# Reading a nanobody interface on a helix-turn-helix protein

The nanobody covered a patch of helices and connecting loops on a helix-turn-helix domain-containing protein from Clostridium paraputrificum. Acidic and amide side chains shared this surface with aromatic and aliphatic ones. All structures and outcomes here came from computation, and no affinity was measured.

Target sequence: MTQGEKLQKLIEDCFNGDRGECASILGISESTVSRIINGNNKPGRSVIAKIMNYCNENNIDFNKYLSF

Starting nanobody: QVQLVESGGGVVQTGDSLMLSCTVSGHTSGIKVTGWFRQTPRKQREFVAAIVLSNGVTIYGNSVKGRFTVSRDNAKNMVYLRMNSLKPEDTAVYFCAVRATLKHSLKLAEYYEYWGQGTQVTVSS

A model of the two together, with the target as the first chain:
């Protein structure tokens, strides 16, 4: 899966498909979410950290949603 | 045990504002989110708004975005729903509810563990 596909999977699994909610809860902009999903941007270190923090706080394996 | 009491409901005119309050008491440690839902006799329960208590992040339902504001006072264990530009379609029983996790969408009622009894809001045309 691409990084964009993994972020879409996170949104489906944890946010019921709601990109806006995902953005708000992770503390990133909706435009950043859209650019990553569409393949226009790769997530930077800050976005990766926010996804990891969300997963850790909720006992989720972040490797399901991030590629290294 | 957690108890929730809503207040501030009533009868108002189209275009008016109201503020609802939710007071949470009992074993409140571990509560992470307070949400507001509303119910009419003809529709399923609808998500209105939620607030993450630790950092103040808010989520709104599409039908109320831009008109309603949720806020918190953690010292008083209170959450507020300010409703502006009220319309007849906002008429409903409004419930506050709480949950202990950020896992899963805050819009999904099934993840809220404790619920208040509700307060009626009626908006006349």
């Amino acid at each position: 899966m691409t990084q964009g596909e993994k972020l879409q999977k996170l949104i489906e699994d944890c946010f019921n498909g709601d990109r806006g909610e995902c953005a708000s809860i992770l503390g990133i902009s909706e435009s950043t979410v859209s650019r990553i999903i569409n393949g226009n941007n790769k997530p930077g270190r800050s976005v990766i950290a926010k996804i990891m923090n969300y997963c850790n706080e909720n006992n989720i394996d972040f490797n399901k949603y991030l590629s290294f | 045990q957690v108890q929730l009491v809503e207040s501030g409901g009533g009868v108002v005119q189209t275009g008016d504002s109201l503020m609802l309050s939710c007071t949470v008491s009992g074993h409140t440690s571990g509560i992470k989110v307070t949400g507001w839902f509303r119910q009419t006799p003809r529709k399923q329960r609808e998500f209105v708004a939620a607030i993450v208590l630790s950092n103040g992040v808010t989520i709104y339902g599409n039908s109320v975005k831009g008109r309603f504001t949720v806020s918190r006072d953690n010292a008083k264990n209170m959450v507020y729903l300010r409703m502006n530009s009220l319309k007849p379609e906002d008429t409903a029983v409004y419930f506050c509810a709480v949950r202990a996790t950020l896992k899963h969408s805050l819009k999904l009622a099934e993840y809220y563990e404790y619920w208040g009894q509700g307060t009626q809001v009626t908006v006349s045309s």

Residues are numbered sequentially along each chain, rather than by an antibody scheme. Each round was built on, and compared with, the best design so far, called the current lead.

## CDR2 and its CDR3 partners

Round 1 combined the binder replacements V57W and L108Y, and the modelled interface deteriorated sharply. V57 in CDR2 had rested against target S24, and L108 in CDR3 against target N16. With the aromatic rings in place, the model could not position the nanobody reliably. Excess bulk was a plausible cause, but neither replacement could be blamed individually.

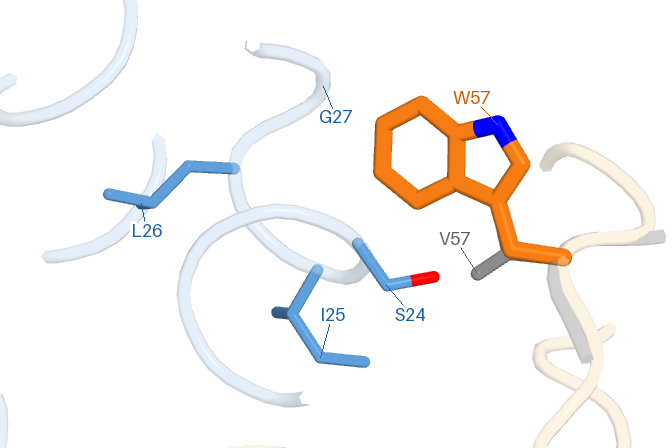
V57W near target S24 and I25, with the old side chain in gray, the new one in orange and target residues in blue. The close-ups each come from a single predicted structure, whose polar contacts are dashed; the discussion ignores those that don't recur across predictions.

Round 2 paired I59L with T101L, which was expected to hurt binding. Binder I59 had touched target E21 and I25, whereas leucine, branching farther from the backbone, reached only E21. Removing the T101 hydroxyl eliminated a hydrogen bond to target N58, and the backbone bond from binder L102 to target Y54 also disappeared. Any of these losses could have mattered.

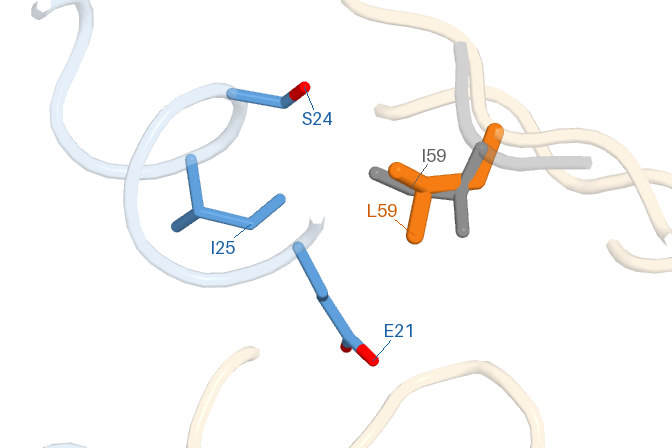
I59L beside target E21, S24 and I25.

With I59F and L102I in round 3, the nanobody was much less likely to bind, by the model. No dependable pose remained to compare with the original contacts. A ring at 59 might have crowded target E21 and I25, or beta branching at 102 might have disturbed the backbone facing target Y54.

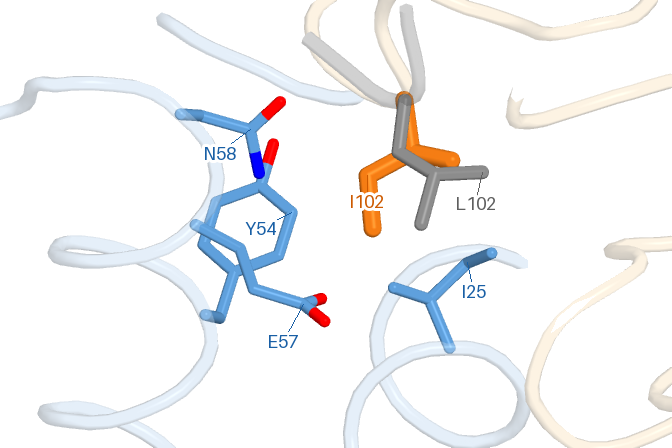
L102I with target I25, Y54, E57 and N58.

## The middle of CDR3

Round 4 tried S105G, and predicted affinity fell steeply. Binder S105 had made a backbone-to-backbone hydrogen bond with target C14, nestled against F15 and hydrogen-bonded to E21. The glycine variant had no trustworthy placement, perhaps because it lacked the hydroxyl and made the loop more flexible.

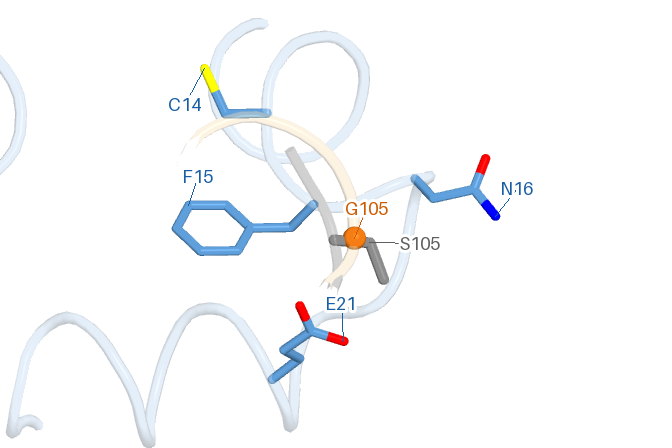
S105G among target C14, F15, N16 and E21.

In round 5, L106W made the modelled interface far worse. Binder L106 had lain against target I25 while its backbone bonded to E21. The tryptophan variant's pose was uncertain, and the large indole may simply not have fitted.

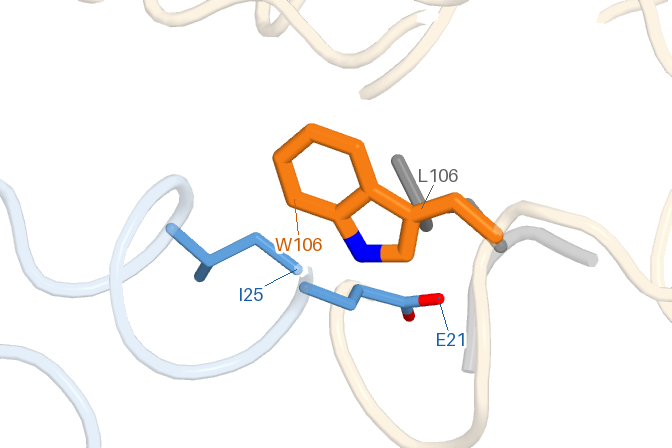
L106W next to target E21 and I25.

L106D, in round 6, was also expected to hurt badly. Again the model found no convincing arrangement. Aspartate would have put a negative charge near target E21 and withdrawn nonpolar surface from I25. Together, the two variants suggested that this position needed a moderately sized hydrophobic residue.

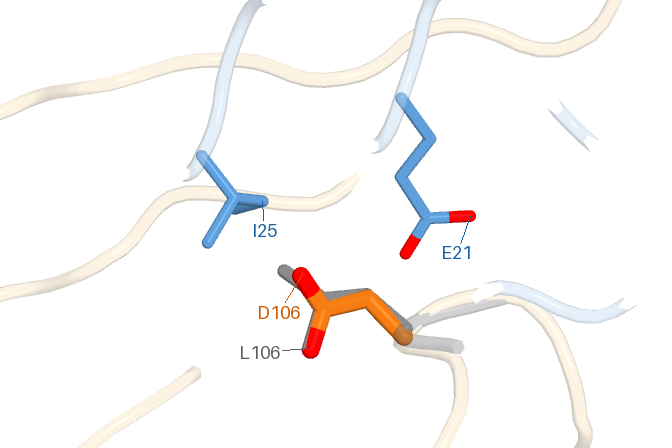
L106D laid onto the earlier design's pose, with target E21 and I25.

Round 7 introduced S105N, with a large decrease in predicted affinity. Asparagine could form hydrogen bonds, yet it gave no reliable pose in place of serine's contacts with target C14, F15 and E21. Polarity alone was apparently insufficient, and size or geometry probably mattered too.

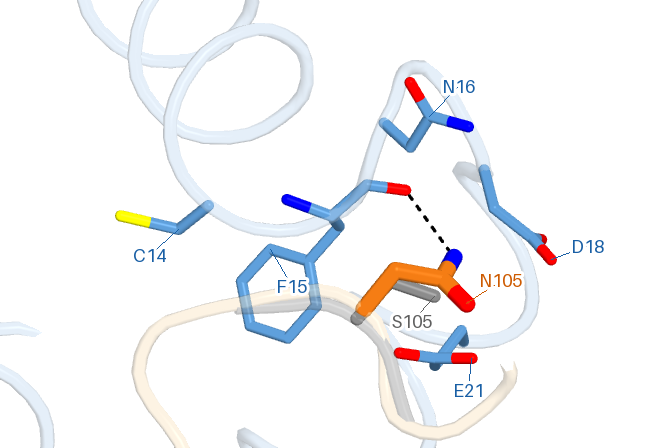
S105N with target C14, F15, N16, D18 and E21.

K103L in round 8 left the modelled interface about as good as before. Like lysine, leucine leaned on target N58 and I60 and kept the backbone bond to N58, although the bond from binder L102 to target Y54 was lost. The positive charge at 103 therefore seemed dispensable. The starting design remained the current lead.

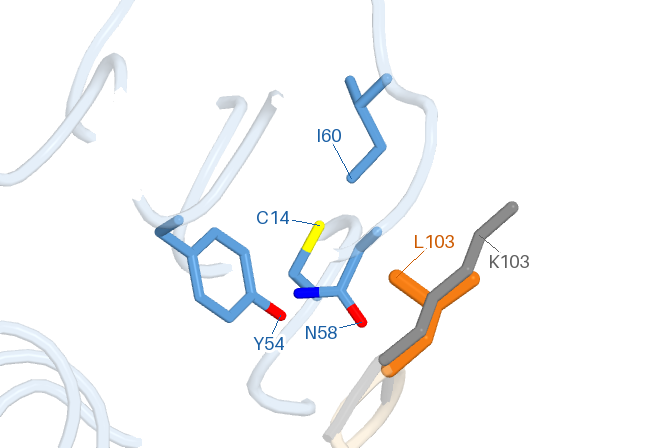
K103L near target C14, Y54, N58 and I60.

## The flanks of CDR3 and target I25

Round 9 brought together A100S and L108Q, and the modelled interface improved. Neither alanine nor serine at binder position 100 touched the target consistently, while glutamine at 108 lay against target N16 as leucine had. An amide might have suited that polar neighbor, but the contacts at these positions did not explain the gain or apportion credit. Both replacements were carried forward.

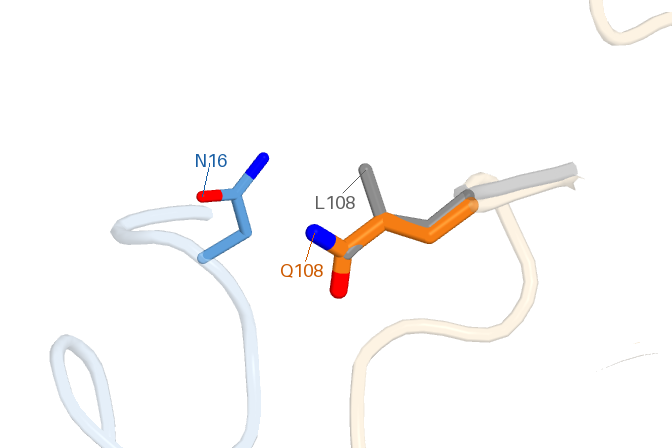
L108Q beside target N16.

Predicted affinity increased with L102M in round 10. In the current lead, binder L102 had formed backbone hydrogen bonds to target Y54 and N58. Methionine preserved these and added contact with target I25, probably because its flexible, unbranched side chain could reach that nonpolar surface.

Elsewhere, binder K32 gained a hydrogen bond to the backbone of target E57, and the backbone of binder K103 gained one to Y54. A backbone bond between binder H104 and target C14 was lost. M102 joined the current lead.

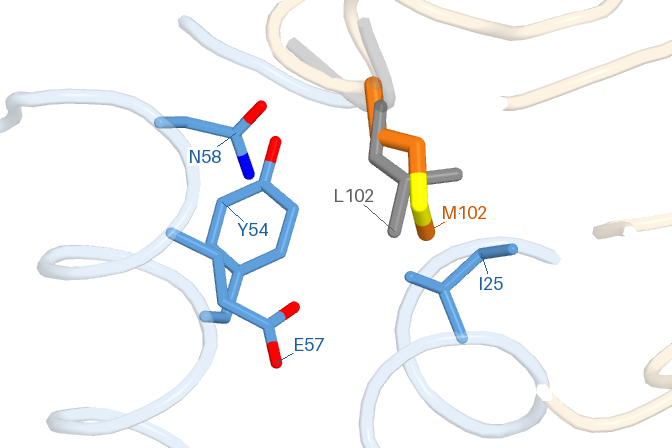
L102M with target I25, Y54, E57 and N58.

Round 11 tested I59V with Q108E, a combination far less likely to bind, by the model. The shorter valine kept contact with target E21 but lost I25, as leucine had earlier. Glutamate at 108 only grazed target N16, and its charge may have been unwelcome near the acidic D18 and E21. Their separate effects remained unknown, and neither was kept.

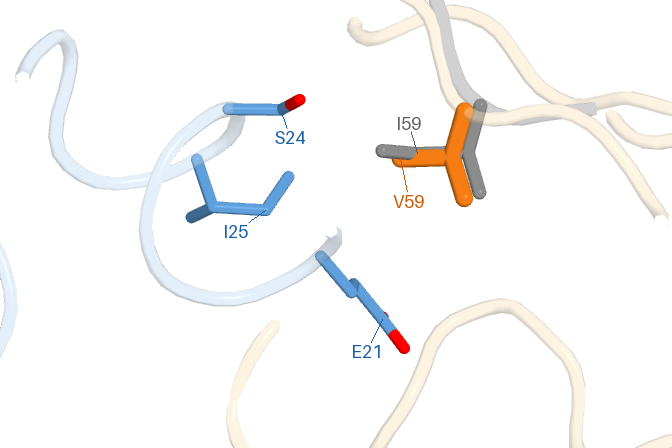
I59V beside target E21, S24 and I25.

## CDR1 and target N58

K32R, in round 12, was expected to help. Binder K32 had hydrogen-bonded to the backbone of target E57, whereas arginine bonded to N58. Its longer reach and broad guanidinium group may have offered better geometry. The gain came despite the loss of backbone bonds from binder M102 to target N58 and from binder K103 to Y54 and N58, so the contacts explained it only partly. This variant became the current lead.

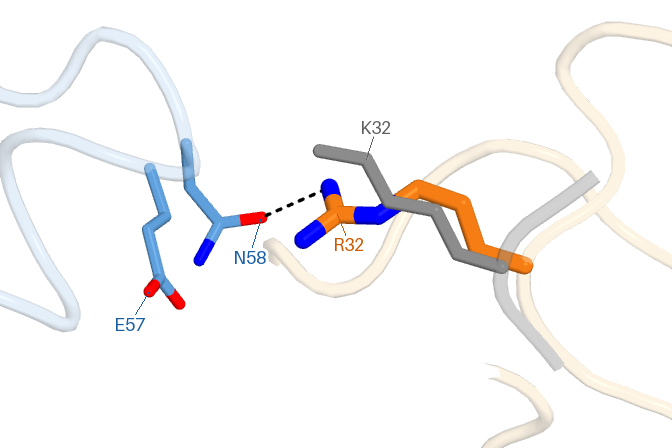
K32R near target E57 and N58.

Round 13 followed with R32L, and the modelled interface deteriorated. Leucine could not replace arginine's hydrogen bond to target N58 and made no lasting contact with the target. The backbone bond from binder M102 to N58 returned, apparently without compensating. Position 32 seemed to favor a long hydrogen-bond donor, and arginine stayed.

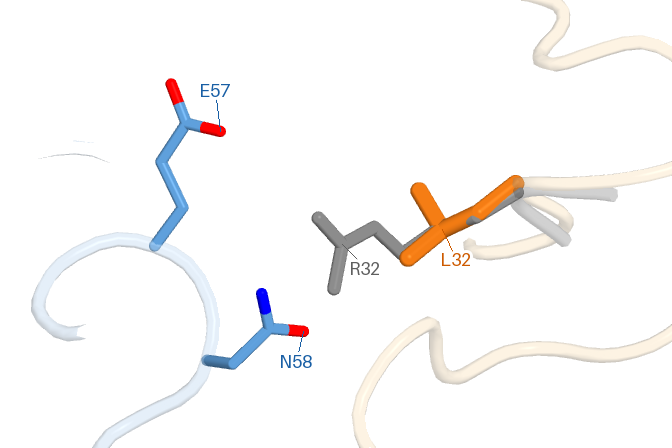
R32L near target E57 and N58.

## Polar side chains along CDR3

In round 14, K107G greatly decreased predicted affinity. Binder K107 had formed a salt bridge with target D18, while glycine made no steady contact. Losing that charge pair was the simplest explanation, although added loop flexibility could have contributed.

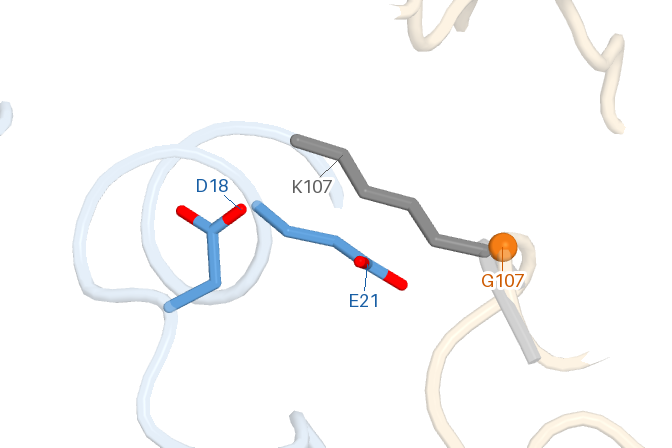
K107G with target D18 and E21.

Round 15 tried S105I, leaving the nanobody much less likely to bind, by the model. Serine's arrangement against target C14, F15 and E21 gave way to an unresolved pose. Isoleucine was bulkier and had no hydroxyl for E21, consistent with a tight, polar site.

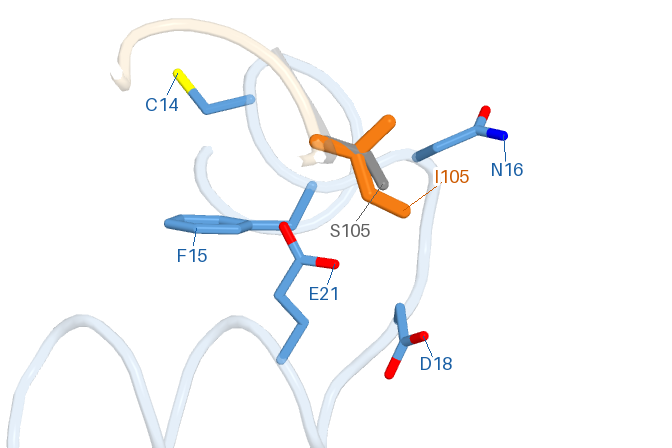
S105I among target C14, F15, N16, D18 and E21.

With K103R in round 16, predicted affinity was essentially unchanged. In the current lead, binder K103 only rested against target N58. Arginine added contact with I60 and hydrogen bonds to the backbone of target N58 and N59. These brought no clear benefit, possibly because competing water offset their value, and lysine was retained.

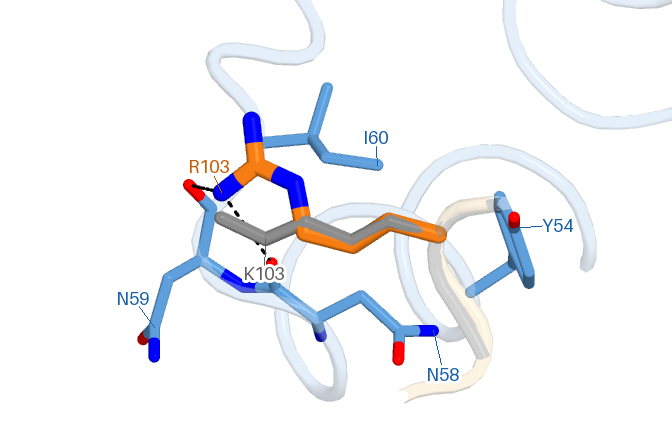
K103R with target Y54, N58, N59 and I60.

Round 17 applied S105G to the current lead, and the modelled interface deteriorated severely. Unlike in round 4, a pose could be interpreted. Glycine kept the backbone bond with target C14 but lost the F15 contact and the hydrogen bond to E21. New contact between binder L106 and E21 did not make up for this, suggesting that the serine side chain itself was important.

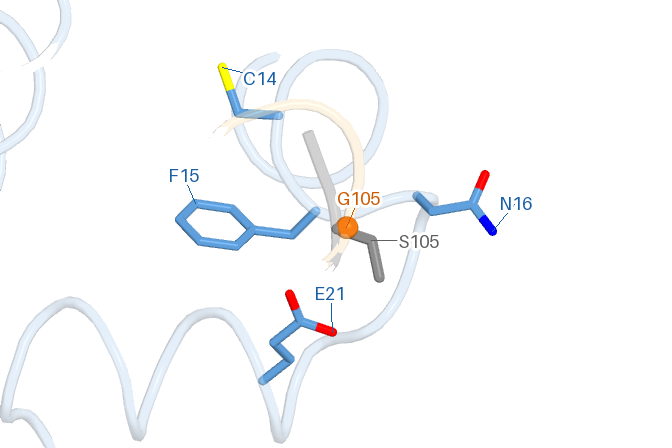
S105G beside target C14, F15, N16 and E21.

## The whole interface

The best design overall came from round 12 and carried K32R, A100S, L102M and L108Q. Its interface was confidently predicted, and it was far more likely to bind than the starting nanobody, by the model.

Final nanobody: QVQLVESGGGVVQTGDSLMLSCTVSGHTSGIRVTGWFRQTPRKQREFVAAIVLSNGVTIYGNSVKGRFTVSRDNAKNMVYLRMNSLKPEDTAVYFCAVRSTMKHSLKQAEYYEYWGQGTQVTVSS

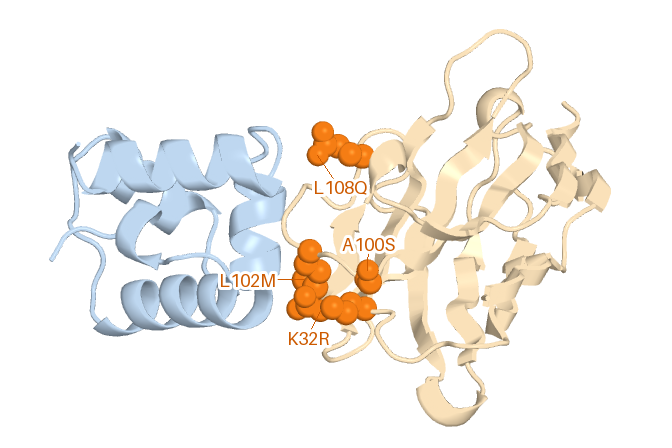
The final complex, with the target in pale blue, the binder in pale orange and side chains differing from the start as orange spheres.

The predictions favored a closely fitted CDR3, with a small hydroxyl-bearing serine at binder 105 against target C14, F15 and E21, leucine at 106 with its backbone bonded to E21, and a positive lysine at 107 opposite D18. They preferred flexible, nonpolar methionine at 102 for target I25 and arginine at 32 for target N58. Binder 103 tolerated lysine, leucine or arginine.

Support was less direct for keeping V57 and I59 against the helix bearing target S24 and I25, keeping T101, and choosing S100 and Q108, because these positions changed only in pairs. The clearest things to avoid, according to the predictions, were removing or enlarging the side chain at 105, placing a large ring or negative charge at 106, and stripping the basic side chains from 32 or 107.